# Mutational analysis of an antibody Fv against CEACAM5

The target is an Ig-like C2-type domain of human cell adhesion molecule CEACAM5.

Target sequence (residues unprefixed): PTISPSYTYYRPGVNLSLSCHAASNPPAQYSWLIDGNIQQHTQELFISNITEKNSGLYTCQANNSASGHSRTTVKTIT

Starting Fv (heavy chain H: and light chain L:, each numbered sequentially): VH: QVQLVESGPGRVKPSQTLSLTCTVSGDSLSRELIFWNWIRQPAGKELEWIGRIHQNGVTNYNPSLKSRVTISVDRSKNEFSLTLNSVTAADTAVYFCGRQEAFIGLAYWGQGTLVTVSS VL: AIQMTQSPSTLSASVGDRVTITCRASQDIESYVAWYQQKPGKAPKLLIYDASTLQSGVPTRFSGSGSGTEFTLTISSLQPDDFASYYCQQYYNNLTFGRGTKVEIK

Predicted complex (target, then binder):
Amino acid sequence: PTISPSYTYYRPGVNLSLSCHAASNPPAQYSWLIDGNIQQHTQELFISNITEKNSGLYTCQANNSASGHSRTTVKTIT
Amino acid sequence: QVQLVESGPGRVKPSQTLSLTCTVSGDSLSRELIFWNWIRQPAGKELEWIGRIHQNGVTNYNPSLKSRVTISVDRSKNEFSLTLNSVTAADTAVYFCGRQEAFIGLAYWGQGTLVTVSS
Amino acid sequence: AIQMTQSPSTLSASVGDRVTITCRASQDIESYVAWYQQKPGKAPKLLIYDASTLQSGVPTRFSGSGSGTEFTLTISSLQPDDFASYYCQQYYNNLTFGRGTKVEIK
């Protein structure tokens, strides 16, 4: 899977909006992890008004019967 | 075949720093979905998770130990390390390193190394 | 931190018995539970992950169930090799182990 947008640097106070996509039939089920911890099971990840505490390892998993795992890293700057 | 081996001194004096290294063979530390863990177990007692590190340097620590713990990675040696400051007799335990995939538990463990904290 | 309350702490059983061990999480952890077997002087061995998925090479007499806050490990017909300690472990947020269950020969 791929994470959009690919930017790794964000200004403090902006909103972080990430989307995860994997080509899959049936359509993939998505999970987001931050620093290895489960966050939510949506294709989109949204965090408003980010700070330096939002820096970390952001991972998206796309899952189906054929099982594909993917990951990416997004770092935020305060 | 993945193997993990703990190494370090078997005895540490109270108030000093415990340092251990886990050497990994049959796999690379540079894996995106893998976390490298330290776990300990005092004799006859329960398992206690100490913390973990990702190849990018991101760490998670057990809150009860966080003020004393540092975990680091050395990709060139395919090793990761544990440092525990200001040890007491309560830190006497068998220390294990473990390999965790993000959505699976700890499938690979080292054999463990006993560290005794005593004068 | 997410607590895992494991019961019983000790269980006496005979070969052939059905054994059930329970773990309760202090919050909803979905299915992110693993179960381990540990014999004296050895590292734990992964048996079950994702609450019910059997790890490769683990005998089918082991099974796991549950979601949310309550989870069980079942050994359908206890064998001599199964006398050991068993631990549950959550990996939803960091890692936390239950206190373990020692399965002893009756």
């Amino acid at each position: 899977p791929t994470i959009s947008p690919s930017y790794t640097y964000y200004r403090p106070g902006v909103n972080l909006s990430l989307s995860c996509h994997a080509a899959s039939n049936p359509p993939a089920q998505y999970s987001w992890l931050i620093d290895g911890n489960i966050q939510q099971h949506t294709q989109e990840l949204f965090i408003s008004n980010i700070t330096e505490k939002n820096s970390g390892l952001y991972t998206c998993q796309a899952n189906n019967s054929a099982s594909g795992h993917s990951r990416t890293t997004v770092k935020t700057i305060t | 075949q993945v193997q993990l081996v703990e190494s370090g001194p078997g005895r540490v004096k109270p108030s000093q720093t415990l340092s251990l290294t886990c050497t990994v063979s049959g796999d690379s530390l540079s894996r995106e979905l893998i976390f490298w863990n330290w776990i300990r177990q005092p004799a006859g007692k329960e398992l206690e998770w100490i913390g973990r590190i990702h190849q990018n340097g991101v760490t998670n620590y057990n809150p009860s130990l966080k003020s004393r713990v540092t975990i680091s990675v050395d990709r060139s040696k395919n090793e990761f390390s544990l440092t525990l400051n200001s040890v007491t007799a309560a830190d006497t335990a068998v220390y294990f390193c473990g390999r965790q995939e993000a959505f699976i538990g700890l499938a690979y463990w080292g054999q463990g190394t006993l560290v005794t904290v005593s004068s | 931190a997410i607590q895992m309350t494991q019961s019983p702490s000790t269980l006496s059983a005979s070969v052939g018995d059905r054994v059930t061990i329970t773990c309760r999480a202090s919050q909803d952890i979905e299915s992110y539970v693993a179960w381990y077997q540990q014999k004296p002087g050895k590292a734990p061995k992964l048996l079950i992950y994702d609450a019910s998925t059997l790890q490769s090479g683990v005998p089918t007499r082991f099974s796991g169930s549950g979601s949310g806050t309550e989870f069980t490990l079942t050994i359908s017909s206890l064998q001599p090799d199964d006398f050991a300690s068993y631990y549950c472990q959550q990996y939803y947020n960091n890692l936390t182990f239950g206190r373990g269950t020692k399965v002893e020969i009756k």

All structures and binding effects described here are inferred by computation, not measured.

## 1. CDR-H1, CDR-H2 and CDR-L3

H:E32D + H:V58F + L:Y91R ranks higher than the starting Fv and becomes the template, the best design so far, on which further mutations are made. In CDR-H2, H:V58 lies against target D35, whereas the larger phenylalanine covers S55, G56 and T76. A flat ring plausibly suits the surface left open by a glycine. H:D32 gives up the glutamate's contact with R71 and only grazes L57 and V74, while L:R91 brushes G36 and I38, where tyrosine makes no lasting contact. Nearby, H:F103 trades I38 for T59. No single mutation can be credited.

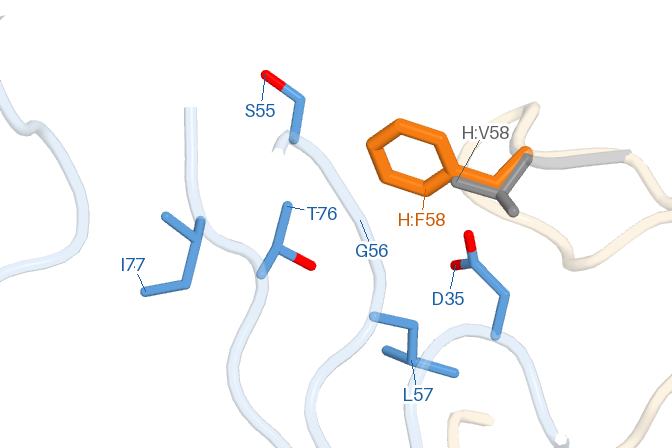
H:V58F near target D35, S55, G56 and T76, with the old binder laid onto the new pose, the old side chain gray, the new one orange and target residues blue. Only one of the repeated predictions is pictured each time, with dashes for its possible hydrogen bonds; some don't hold up in repeat predictions, and the text doesn't count them.

## 2. CDR-H2, CDR-L1 and CDR-L3

H:F58Y + L:E30Y + L:R91G scores far below the template, which is retained. The variant cannot be placed reliably on the target, so only the old contacts offer clues. L:E30 hydrogen-bonds to target H41, and a bulky tyrosine may not reproduce that geometry. Glycine removes the side chain near G36 and I38, and H:Y58 adds a hydroxyl to the ring covering S55 and G56. Their effects cannot be separated here.

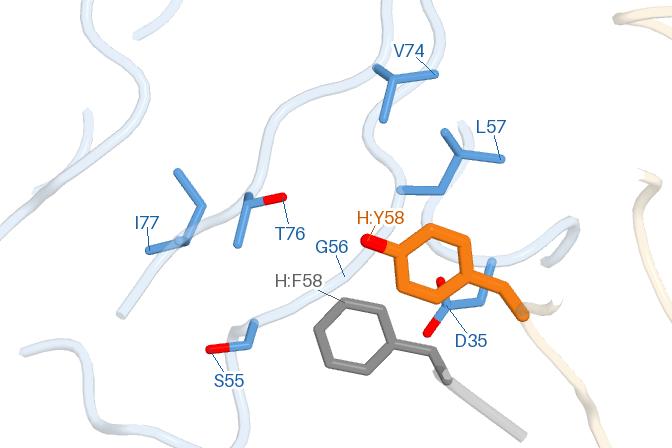
H:F58Y beside target S55, G56 and T76.

## 3. CDR-H2, CDR-H3 and CDR-L1

For H:F58Y + H:F103Y + L:Y32Q, predicted binding is weaker, and the template stays. The Fv shifts, with H:Y58 hydrogen-bonding to target D35 and H:Y103 to Q61. However, L:Q32 merely grazes N37, abandoning the tyrosine's packing against I38 and H41. L:E30 also loses H41, and H:R52 its bond to N37. The new hydrogen bonds, including others to T72 and N37, apparently fail to offset these losses.

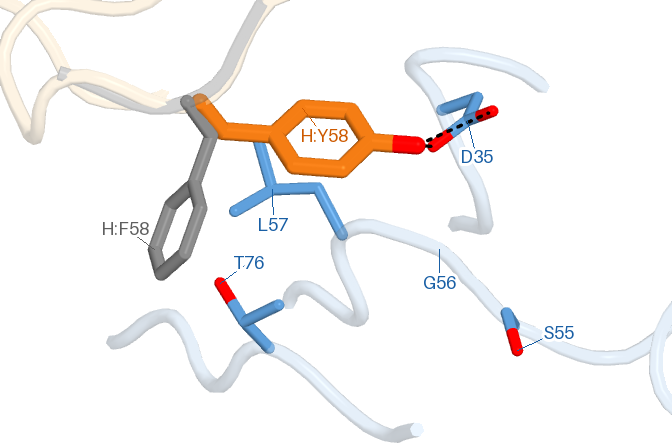
H:F58Y near target D35, G56 and L57, with the old binder laid onto the new pose.

## 4. CDR-L1

L:Y32R alone is predicted to be very harmful and is dropped. The tyrosine rests against target I38 and H41, and with arginine no dependable complex emerges. A flexible, charged side chain is probably a poor substitute for a ring beside an isoleucine and a histidine, a reading consistent with the packing lost by glutamine in design 3.

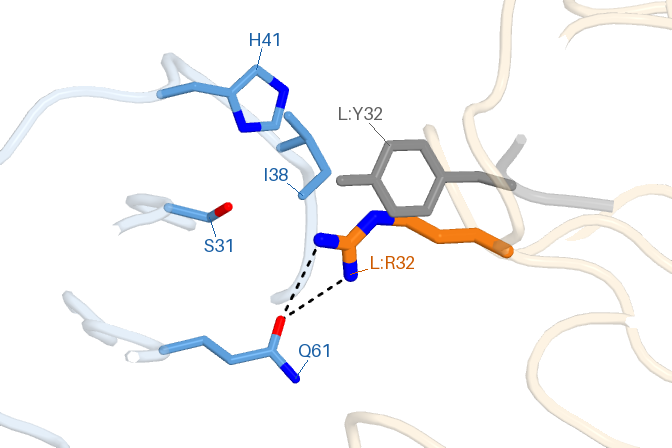
L:Y32R beside target I38 and H41.

## 5. CDR-H2 and CDR-H3

H:R52L + H:N56R + H:F103Y ranks far lower than the template and is set aside. Its binding mode is uncertain. Leucine cannot make the hydrogen bonds that H:R52 forms with the backbone of target D35 and with N37. Arginine replaces the small H:N56, which bonds to T76, and H:Y103 brings a hydroxyl to the ring lying on L33, T59, Q61 and T72. Any of these could contribute.

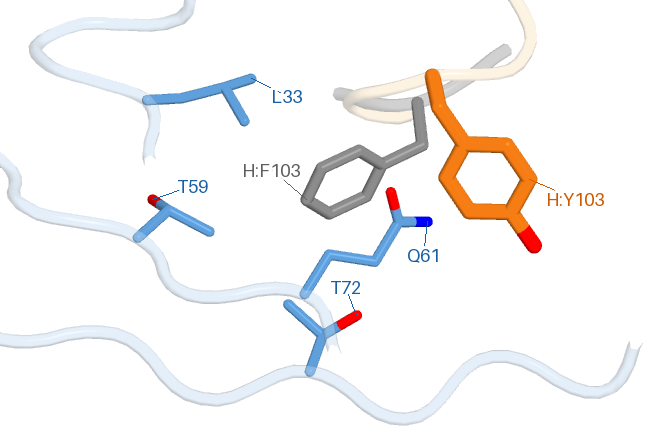
H:F103Y near target L33, T59 and Q61, with the variant laid onto the template's pose.

## 6. CDR-H2, CDR-H3 and CDR-L3

With H:H54L + H:F103G + L:Y92I, predicted binding is much weaker, so the template is unchanged. Of the broad footprint of H:F103, glycine keeps only a faint contact with target Q61. H:L54 lies on D35 instead of the histidine's partner L57, and H:F35 loses D35. L:I92 preserves both the tyrosine's packing and its backbone hydrogen bond to I38. The missing CDR-H3 ring is a likely cause, though it is not tested alone.

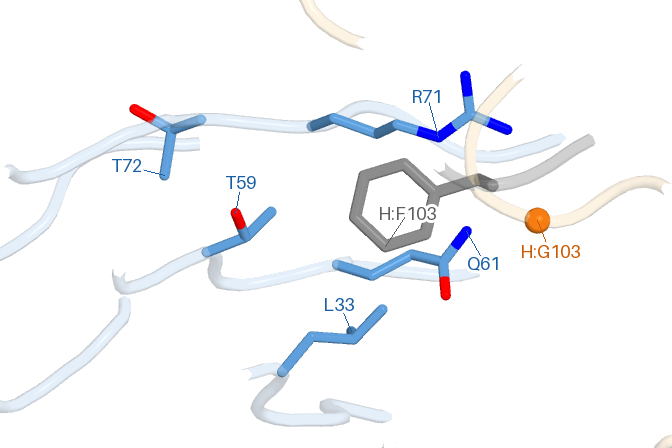
H:F103G facing target L33, T59, Q61 and T72.

## 7. CDR-H2

H:F58Y by itself is predicted to be harmless, with no clear gain, and the template keeps phenylalanine. Tyrosine still covers target S55 and G56, though no longer T76. Either ring seems acceptable, which suggests that designs 2 and 3 suffer from their other mutations or from the combinations.

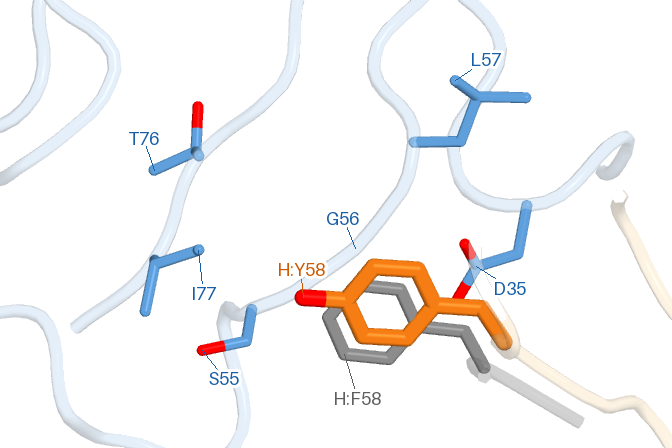
H:F58Y against target S55 and G56, with T76 nearby.

## 8. CDR-H1 and CDR-H2

H:L33I + H:F35R + H:N60K scores below the template and is not kept. H:L33 packs against target T72 and V74, but the β-branched isoleucine only skims T72. H:R35 leaves the phenylalanine's place on D35 and G36 to lie on L57 and hydrogen-bond to T59. H:K60 remains as marginal to D35 and N37 as the asparagine. Lost hydrophobic packing in CDR-H1 may outweigh the new bond.

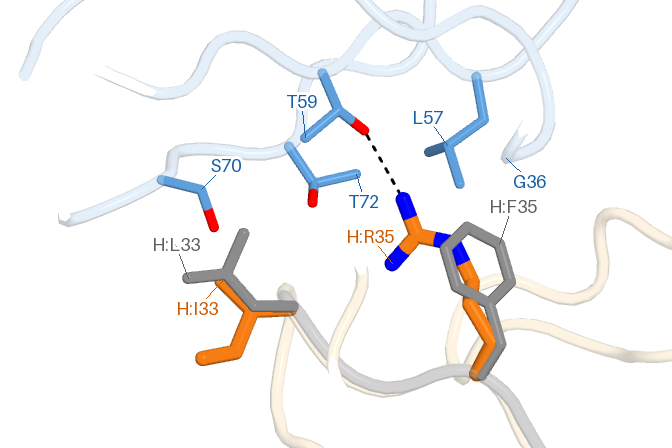
H:F35R and H:L33I near target G36, L57, T59 and T72, with the old binder laid onto the new pose.

## 9. CDR-L1

The single mutation L:E30H is predicted to be harmful, and glutamate stays. Histidine still touches target H41 but no longer hydrogen-bonds to it. The design ranks lower even though L:Y32 picks up a bond to H41 and H:F103 reaches H69. A carboxylate therefore appears to be the better partner for this imidazole.

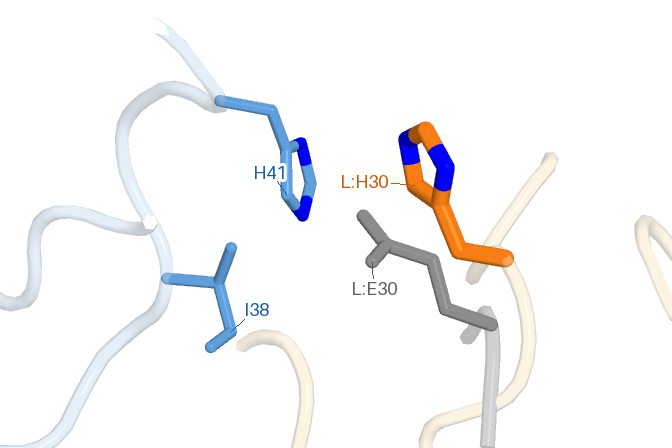
L:E30H beside target H41 and I38.

## 10. CDR-H1, CDR-L1 and CDR-L3

H:F35G + L:Y32R + L:Y92F ranks far lower and leaves the template in place. No trustworthy pose is found. The design removes the ring on target D35 and G36 and the ring on I38 and H41, while L:F92 lacks only the hydroxyl of another partner of I38. Since L:Y32R is very harmful alone, little can be concluded about the other mutations.

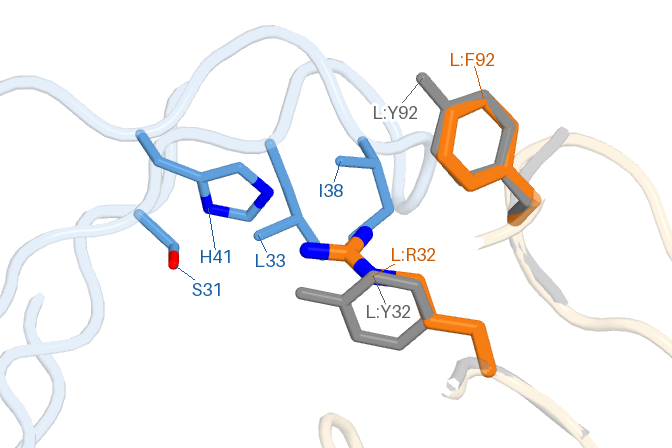
L:Y32R and L:Y92F near target I38 and H41, with the variant laid onto the template's pose.

## 11. CDR-H3

Predicted binding is weaker with H:A102K, which is discarded. Alanine has no persistent target contact, whereas lysine hydrogen-bonds to T59. Meanwhile, H:F58 loses S55. The contacts do not clearly explain the result, although partly burying a charge may cost more than the bond returns.

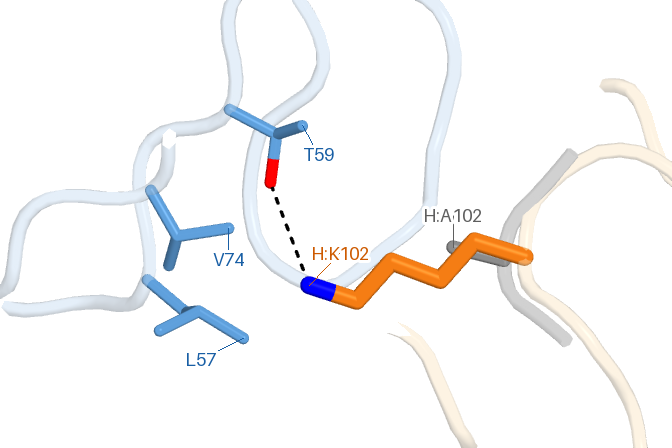
H:A102K near target L57, T59 and V74.

## 12. CDR-H1, CDR-L1 and CDR-L3

H:D32Y + L:E30I + L:N93S scores far below the template and is also left behind. The model settles on no reliable arrangement. H:D32 and L:N93 make only glancing contacts, the former with target L57 and V74 and the latter with N37. Isoleucine cannot replace the hydrogen bond from L:E30 to H41, echoing design 9, but the added bulk of H:Y32 or the loss of negative charge may also matter.

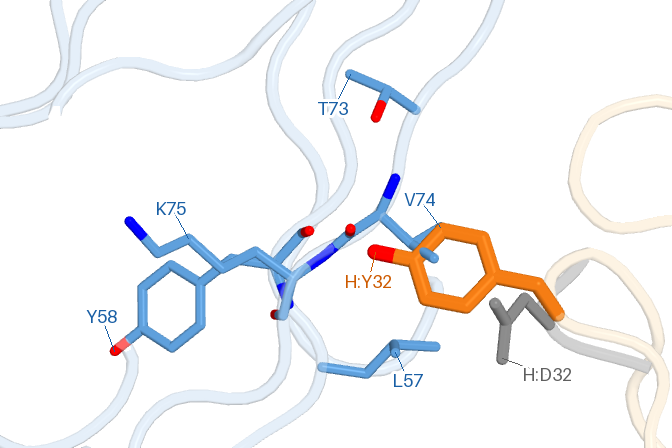
H:D32Y near target L57 and V74, with the variant laid onto the template's pose.

## 13. CDR-H2 and CDR-L3

H:N56Q + L:R91G + L:Y92V is predicted to be very harmful, and the template holds. Yet the mutated positions keep their contacts: H:Q56 bonds to target T76, L:G91 brushes G36 and I38, and L:V92 retains its packing and backbone bond to I38. Elsewhere, H:F58 loses S55 and H:F103 exchanges T59 for I38. These modest changes do not account for so large a drop. Smaller side chains may leave CDR-L3 poorly supported.

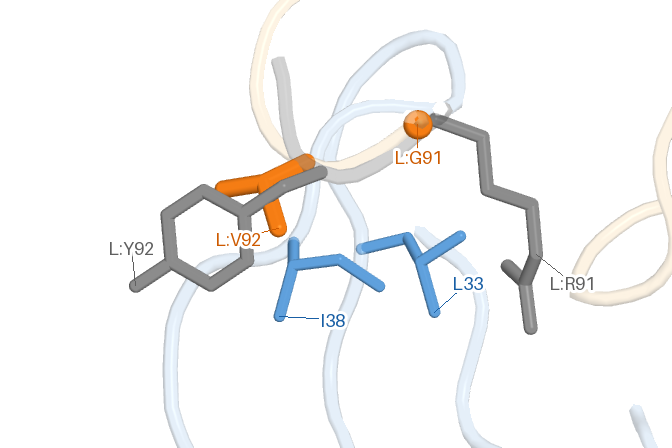
L:Y92V and L:R91G near target L33 and I38.

## 14. CDR-H2

H:N56E is predicted to be helpful and gives the new template. Where asparagine hydrogen-bonds to target T76, glutamate forms a salt bridge with R71 and both packs against and bonds to T73. H:D32 now also makes a salt bridge with R71, and H:L33 reaches H69. Acidic groups converging on the arginine offer a plausible explanation. The neutral glutamine of design 13 stays with T76, hinting that charge matters more than length, although other mutations accompany it.

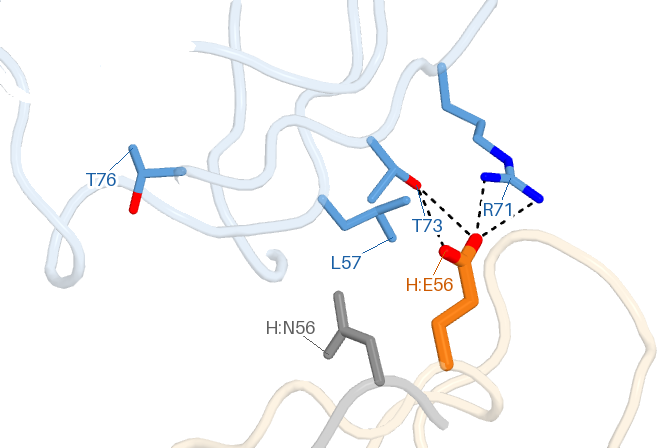
H:N56E with target R71, T73 and T76.

## 15. CDR-H2

H:N60G ranks about level with the new template and is not adopted. Asparagine only skirts target D35 and N37, and glycine makes no lasting contact, while L:Y32 gains packing on H41. This side chain seems to contribute little.

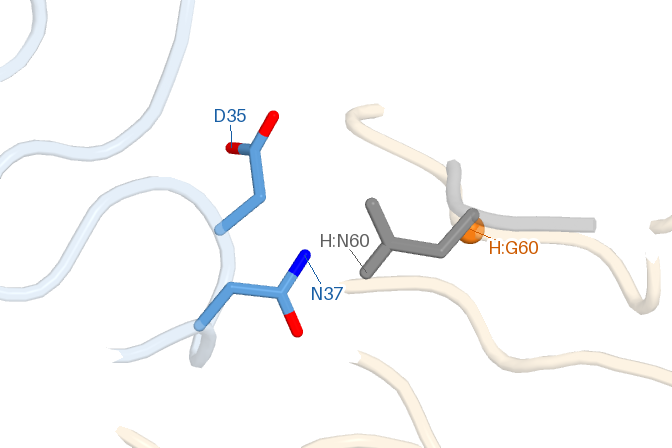
H:N60G near target D35 and N37.

## The resulting Fv and the target's preferences

Design 14 is the best overall, carrying H:E32D + H:N56E + H:V58F + L:Y91R. It ranks far higher than the starting Fv, and its interface is modelled with confidence.

Final sequence: VH: QVQLVESGPGRVKPSQTLSLTCTVSGDSLSRDLIFWNWIRQPAGKELEWIGRIHQEGFTNYNPSLKSRVTISVDRSKNEFSLTLNSVTAADTAVYFCGRQEAFIGLAYWGQGTLVTVSS VL: AIQMTQSPSTLSASVGDRVTITCRASQDIESYVAWYQQKPGKAPKLLIYDASTLQSGVPTRFSGSGSGTEFTLTISSLQPDDFASYYCQQRYNNLTFGRGTKVEIK

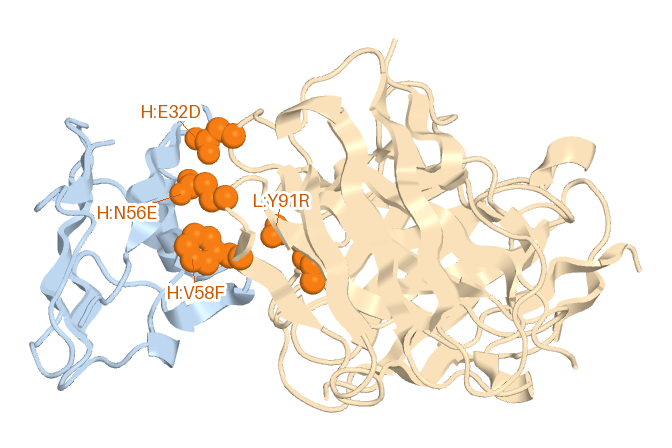
The whole final complex, with the target pale blue, the binder pale orange and side chains that differ from the start as orange spheres.

The predictions favor acidic side chains at H:56 and H:32 facing target R71, and glutamate at L:30 facing H41. Single mutations support H:E56, L:E30 and the ring of L:Y32 on I38. At H:58, either phenylalanine or tyrosine suits the surface around S55 and G56, while H:60 tolerates glycine.

Other preferences rest on contacts and combined mutations. H:F103 and H:L33 provide hydrophobic cover for the strands bearing target L33, T59, Q61 and H69, and H:H54 rests on L57. Along the stretch from D35 to I38, H:F35 and L:Y92 supply packing, while H:R52, L:N94 and the backbone of L:Y92 supply hydrogen bonds.

The predictions disfavor arginine at L:32, histidine at L:30 and lysine at H:102, as well as combinations that strip away interface rings or shrink L:91 and L:92. Against this target, an added hydrogen bond does not by itself signal stronger predicted binding, particularly when existing packing is lost.